Client: The target is glutaredoxin from Rhodanobacteraceae.

Target sequence: MACFIGGLFGAPLARVTYARLFPPPEFVAGDYSRLYAEAGTPVVLFSTSTCPYCKKTRALFDAAGVQYADYVIDESESAEQKFKSIGGSAVPLVFIGDREIRGFREATIRHSLALVRKPTG

Starting binder: EVRIVEARYDPYKEEVILEIRSPNYNFDPYFSADPEDDYVYALALPYDKNGRRLKEKYTFRFRKSELLQ

Predicted structure:
């Protein structure tokens, strides 16, 4: 029985409980239309050249046949400046439709692509 | 010499806090992490005192167990 060992107390326990109830979101909803217009593509990726999850994200988009822009921040200073201007710090950062997806959240990315679908058209 | 002053990983917020110092450069750090990977991957892009980005880049890999302690 792995229950109430010791007392449940105070501020530290409240913080732990709060964090467990409010995990990071799978995506942030918003109007990203300007980003797509500037990129000239329906999907935008901010990435680095060496990050393994960036490579996985590129592979996912390539396999899906999706037209996407890849802002590689360690290979282009203008890409880094754009990433900073939107408050970016973690890669990969993916924009699809009205969704900003932080990290390689494969299921979320695939679902978001399905919502906006025409990967070849 | 490039020196890591602070490196922490918060698994609940999925956030990395990374502070890197060098005598001659400022750095903007970027990171990549995944809940199912034991590692955090970081990249630091150096800038000189005039704010110009240098060609060098510094990559790091940390085990999460080392950062949570």
């Amino acid at each position: 029985m792995a229950c109430f060992i010791g007392g449940l107390f105070g501020a530290p326990l409240a913080r732990v409980t709060y964090a467990r109830l409010f995990p990071p979101p799978e995506f942030v909803a918003g109007d990203y239309s300007r980003l797509y217009a500037e990129a000239g593509t329906p999907v935008v990726l901010f990435s680095t050249s060496t990050c393994p999850y960036c490579k996985k994200t590129r592979a996912l988009f390539d396999a899906a046949g999706v037209q996407y822009a890849d802002y590689v921040i360690d290979e282009s200073e203008s890409a880094e400046q754009k990433f900073k201007s939107i408050g970016g710090s973690a890669v990969p950062l993916v924009f699809i439709g009205d969704r900003e997806i932080r990290g390689f959240r494969e299921a979320t990315i695939r679902h978001s692509l399905a919502l906006v679908r025409k990967p070849t058209g | 010499e490039v020196r890591i002053v602070e490196a922490r990983y918060d698994p609940y917020k999925e956030e990395v806090i990374l502070e890197i110092r060098s005598p001659n450069y400022n750095f903007d750090p970027y990171f990549s992490a995944d809940p199912e990977d034991d590692y955090v991957y970081a990249l630091a892009l150096p800038y000189d005192k005039n704010g110009r980005r240098l060609k060098e880049k510094y990559t790091f890999r940390f085990r999460k167990s080392e950062l949570l302690q």

Consultant: All structures and binding effects here are predicted, not measured.

Client: Take Y30F, F31L, S32A and R53Y. Binder Tyr30 and Arg53 contact target Ile73 and Glu80, Phe31 pairs backbones with target Ser89 and Val91, and Ser32 hydrogen-bonds to that valine. Is binding up, down or flat?

Consultant: Far down, in the prediction. No reliable pose emerges, leaving the cause unclear. The starting binder remains our reference.

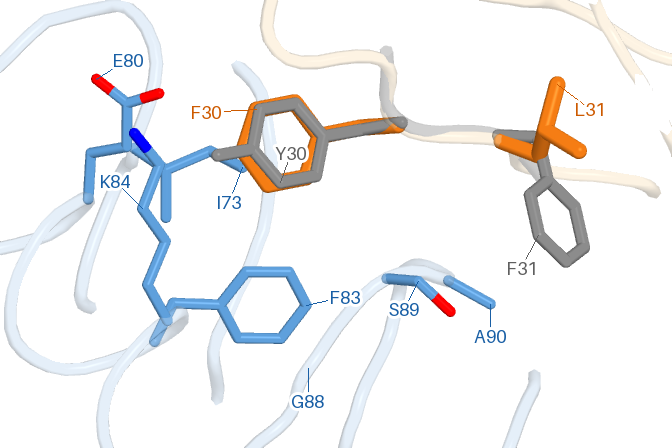
Y30F and F31L overlaid on the earlier pose, with old side chains gray, new ones orange, and target residues, including Glu80 and Ser89, blue. In every panel, a dashed line is a polar contact in that particular model; only those that persist from model to model count as bonds in the text.

Client: Do E14D, Y30D, F31Y and R53K improve on it? They revisit three of those positions, plus binder Glu14, which salt-bridges target Arg105.

Consultant: No, a large predicted step backward, without a dependable pose. Target Glu80 might repel an aspartate at binder position 30.

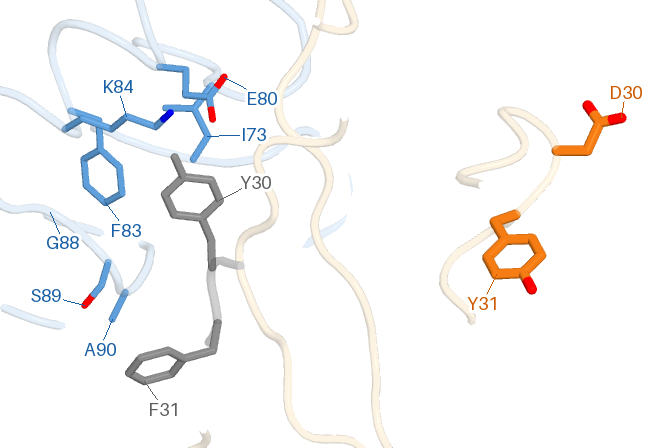
Y30D and F31Y overlaid on the earlier pose, near target Glu80, Phe83 and Ser89.

Client: Which way do D28S, P29N and F31Y push binding? Binder Asp28 salt-bridges target Lys84 but neighbors Glu80; binder Pro29 grazes target Ser89, against which Phe31 rests.

Consultant: Upward, as modelled, making this the reference. Binder Ser28 hydrogen-bonds to both Glu80 and Lys84, while the other two positions keep their contacts. Relieving charge repulsion plausibly helps, though no mutation is tested alone.

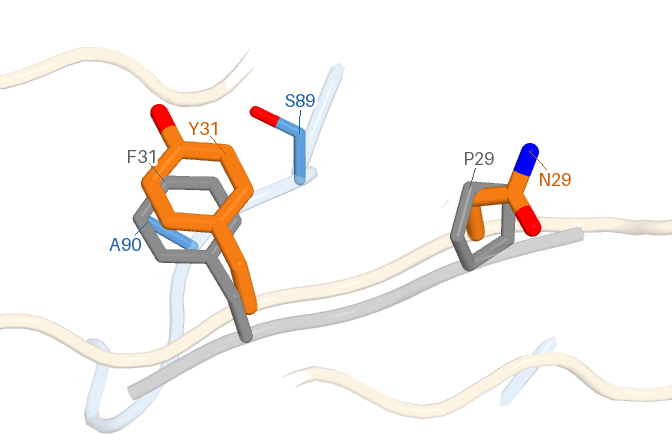
F31Y and P29N beside target Ser89 and Ala90.

Client: Now S32F, D34T and Y47Q. Binder Ser32 touches target Cys51 and Val91; Asp34 and Tyr47 meet target Tyr53 and Glu80, respectively. Up, down or flat?

Consultant: Predicted binding is sharply down. Binder Phe32 adds contacts and Thr34 keeps Tyr53, but Gln47 lacks the hydrogen bond to Glu80. That loss, or crowding at position 32, may be responsible.

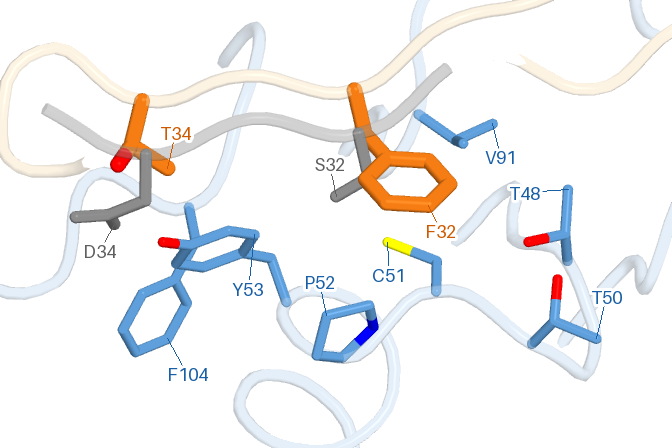
S32F and D34T near target Cys51, Tyr53 and Val91.

Client: Are Y12V, K13F, D37L and Y41M an improvement? Binder Tyr12 touches target Val16 and Ala19, Lys13 skims target Pro24, and Asp37 and Tyr41 hold target Tyr53.

Consultant: No, much weaker binding is expected. Binder Phe13 reaches target Arg15, but Val12 keeps only Ala19, and Leu37 and Met41 touch only target Pro52. Releasing Tyr53 probably hurts.

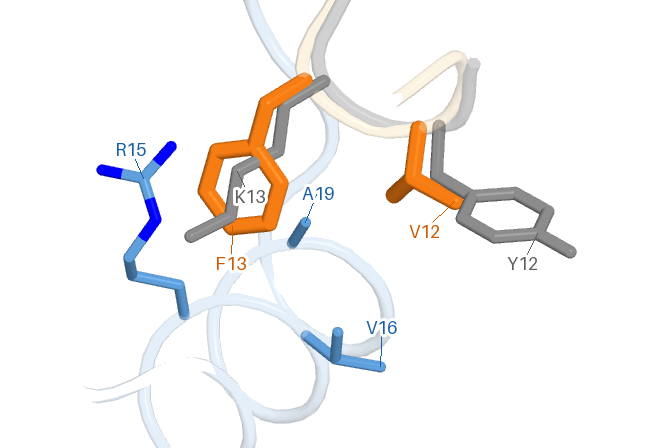
Y12V and K13F near target Arg15, Val16 and Ala19, with the old binder overlaid on the new pose.

Client: Where do D10N, S28N and S32D send binding? Binder Asp10 salt-bridges target Arg15, while the serines hydrogen-bond to target Glu80, Lys84 and Val91.

Consultant: Steeply downward, by prediction. Binder Asn28 keeps its bonds, but the salt bridge disappears and Asp32 switches to target Tyr53's backbone. A charge may be unwelcome at position 32.

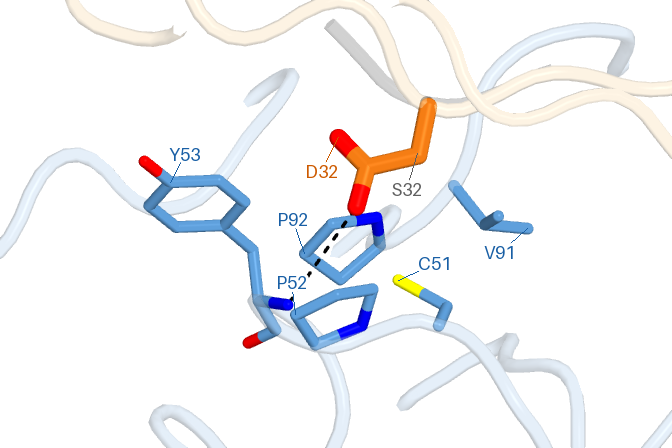
S32D near target Cys51, Tyr53 and Val91.

Client: Consider Y12R, E14Y, Y31N and K57H. The old residues contact target Ala19, Arg105, Ser89 and Asp74, respectively. Up, down or flat?

Consultant: Far down in the model, and the binder shifts. Its Asn31 preserves the backbone pairing, but the salt bridges to Arg105 and Asp74 vanish, possibly removing two anchors.

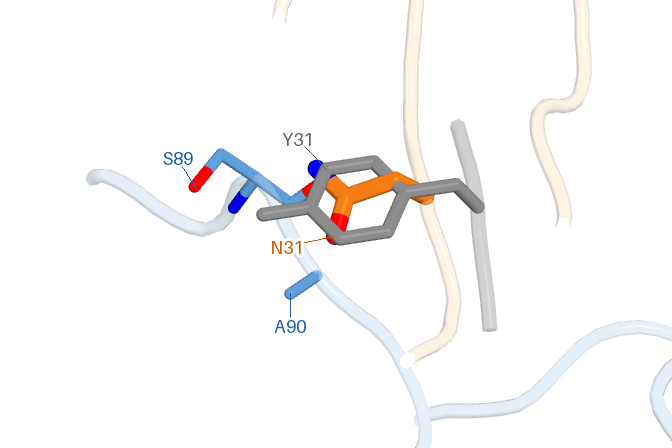
Y31N beside target Ser89 and Ala90.

Client: Do S32A, A33L, T59V and S65E beat the reference? Binder Ser32 bonds to target Val91, Thr59 brushes target Thr50, and Ala33 and Ser65 lack stable partners.

Consultant: Yes, a predicted improvement, and our new reference. Binder Ala32 nestles against target Cys51 and Tyr53, Leu33 pairs backbones with target Val91 and Phe104, and Val59 rests on Thr50. Binder Glu65 stays free. Extra backbone pairing and nonpolar contact may share the credit.

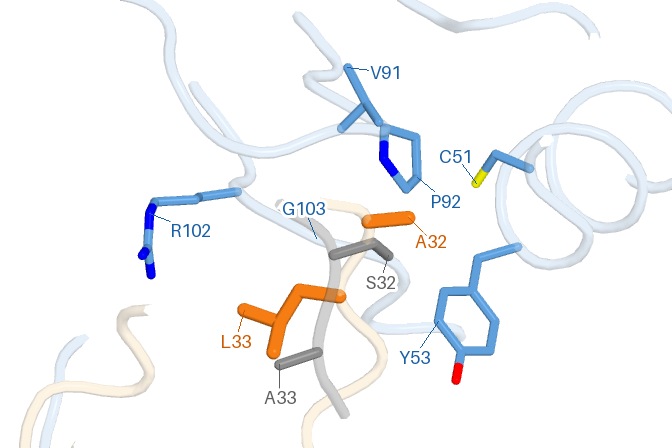
S32A and A33L near target Cys51, Tyr53 and Val91.

Client: Which direction for Y31I, Y41T, R53I and K57R? The binder's Tyr31 lies against target Ala90 and its Tyr41 against Tyr53; Arg53 and Lys57 salt-bridge target Glu80 and Asp74, respectively.

Consultant: Strongly downward, computationally. With no trustworthy pose, contacts cannot explain why.

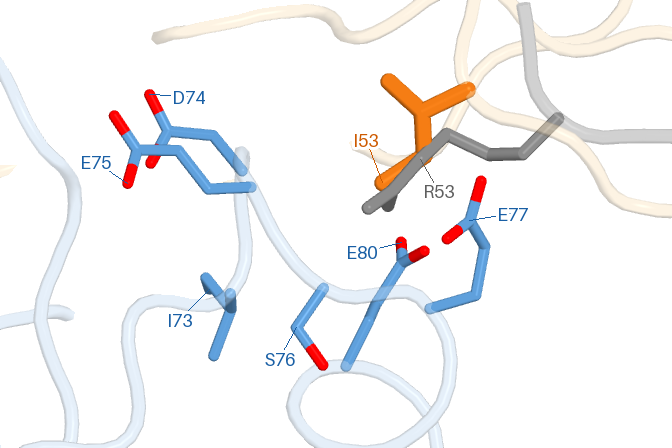
R53I near target Ile73, Glu77 and Glu80.

Client: Next, Y30I, L33E, D34F and L45R. Binder Tyr30 and Leu45 touch target Glu80, while Leu33 and Asp34 meet target Phe104. Up, down or flat?

Consultant: Far down, with no convincing predicted pose. Replacing two leucines with charged residues could contribute, but that is conjecture.

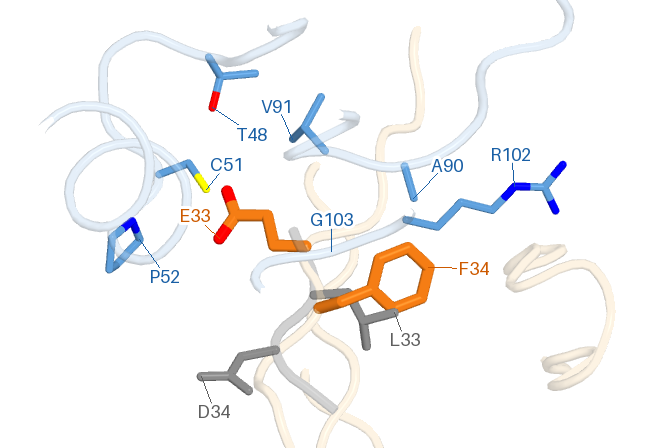
L33E and D34F near target Cys51, Val91 and Gly103.

Client: Are Y31D, L33Y and K57M better? Binder Tyr31 and Leu33 pair with the target's backbone, and Lys57 bonds to target Ser49, Asp74 and Glu75.

Consultant: No, a major predicted setback. The pairing survives and binder Tyr33 gains a hydrogen bond to target Arg105, but Asp31 loses one to target Arg102. Binder Met57 offers only packing, probably a poor substitute for charge beside acidic residues.

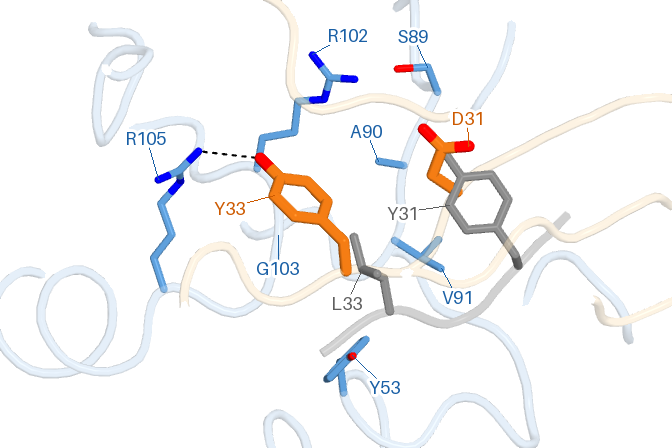
L33Y and Y31D near target Ala90, Arg102 and Arg105.

Client: Where do K13F, E14D and K57P take binding? Binder Lys13 grazes target Arg102, Glu14 pairs with target Arg105, and Lys57 holds that acidic patch.

Consultant: Far lower, the prediction says. Binder Phe13's backbone bonds to Arg102 and Asp14 retains its bridge, but Pro57 hardly reaches target Asp74. Losing lysine's bonds is again a suspect.

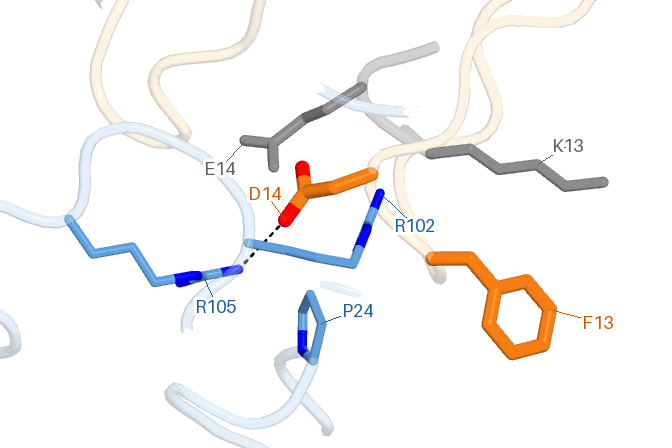
E14D and K13F near target Pro24, Arg102 and Arg105.

Client: Try Y30F, D34N, L43V and K57M. The old residues contact target Glu80, Tyr53, Thr48 and Asp74, respectively. Up, down or flat?

Consultant: Down, as computed. Binder Asn34 keeps its contacts, Val43 disengages, and Phe30 and Met57 pack without their predecessors' polar bonds, which may explain the decline. The earlier K57M mutant falls further, suggesting that its other mutations matter too.

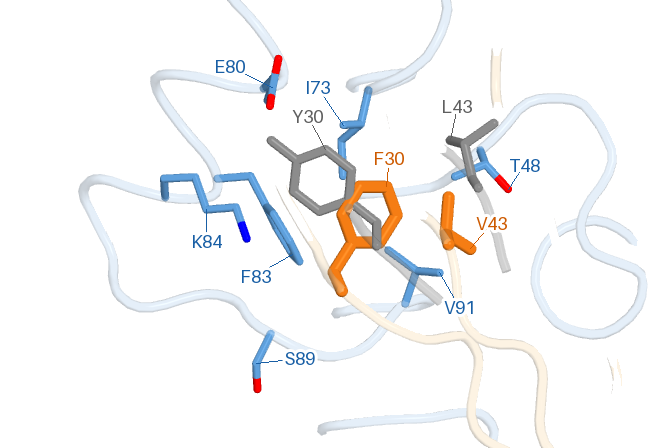
Y30F and L43V near target Thr48, Ile73 and Glu80.

Client: Do Y31F, A32S, L33I and V40I improve matters? Binder Tyr31 and Leu33 pair with the target's backbone, Ala32 touches target Tyr53, and Val40 just brushes it.

Consultant: No, predicted binding is much worse. Binder Ser32 regains its bond to target Val91, but Ile33 loses its pairing, Phe31 retains only backbone bonds, and Ile40 has no lasting contact. Isoleucine's branching close to the backbone might disturb this loop.

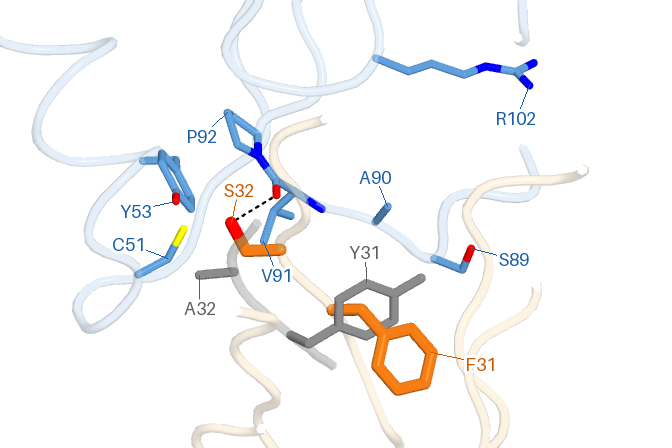
Y31F and A32S near target Cys51, Ser89 and Val91.

Client: Which way for E14R, E15A, L33K and L45F? Binder Glu14 bridges to target Arg105, Glu15 skims target Arg102, Leu33 bonds to target Val91 and Phe104, and Leu45 touches target Asp74.

Consultant: Sharply downward in the model, with an altered pose. Binder Ala15 and Phe45 gain contacts, but Lys33 loses the backbone pairing and Arg14 approaches Arg105, where repulsion is likely.

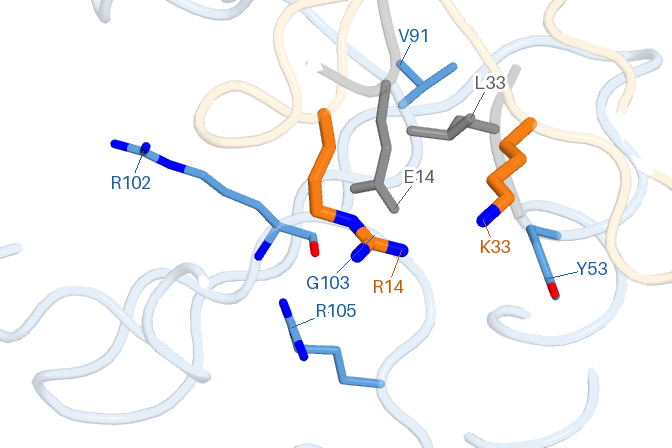
E14R and L33K near target Tyr53, Arg102 and Arg105.

Client: What about A7F, P35D, V40I and E66A? Binder Pro35 rests on target Arg105; the others make little or no contact. Up, down or flat?

Consultant: Far down, by prediction. Binder Asp35 gains a backbone bond to target Phe104, while Tyr47 loses packing against target Glu80. The contacts do not explain so large a drop.

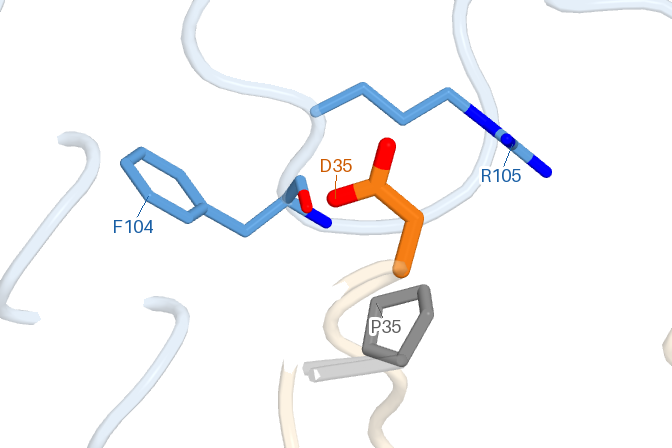
P35D beside target Phe104 and Arg105.

Client: Are V5E, I17T, D38P and L43I an improvement? Of these binder positions, only Leu43 consistently touches the target, at Thr48.

Consultant: Yes, predicted binding improves, so these carry forward. Binder Ile43 merely grazes target Thr48 and Val91, while Arg53 gains contacts with target Asp74. The other three still lack partners. Proline might stiffen its loop, but the cause is uncertain.

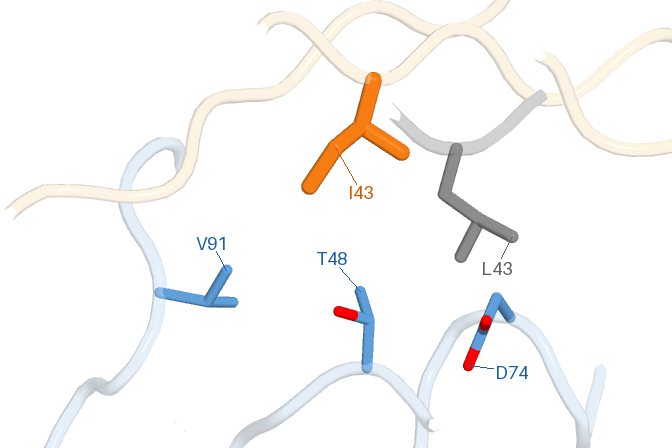
L43I near target Thr48, Asp74 and Val91.

Client: Which design is best overall?

Consultant: That one, predicted to bind far better than the start. It carries V5E, I17T, D28S, P29N, F31Y, S32A, A33L, D38P, L43I, T59V and S65E.

Final sequence: EVRIEEARYDPYKEEVTLEIRSPNYNFSNYYALDPEDPYVYAIALPYDKNGRRLKEKYVFRFRKEELLQ

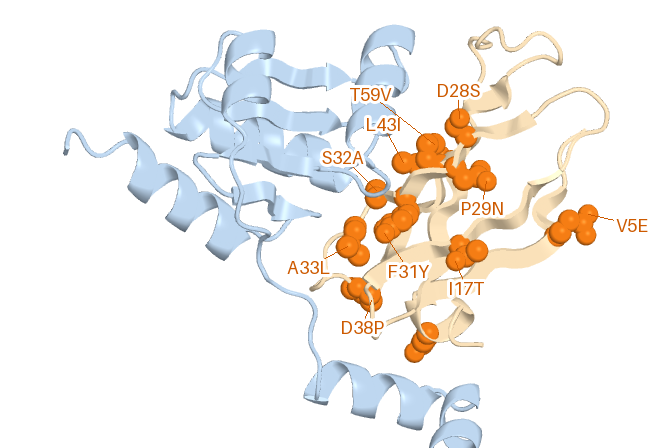
The final complex, with the target pale blue, the binder pale orange, and side chains differing from the start as orange spheres.

Client: What does this target want from a binder?

Consultant: The predictions favor backbone pairing with target Ser89, Val91 and Phe104, supplied by binder Tyr31 and Leu33 with a small alanine between them. Around target Glu80, they favor the binder's neutral Ser28, hydrogen-bonding aromatics Tyr30 and Tyr47, and positive Arg53. Binder Asp37 and Tyr41 hold target Tyr53. Opposite charges complete the interface: binder Lys57 with target Asp74 and Glu75, and binder Glu14 with target Arg105.

They disfavor bulk or negative charge at binder position 32, losing the backbone bonds at 33, replacing Lys57, and bringing like charges together. Since every mutant combines several changes, these preferences remain inferences.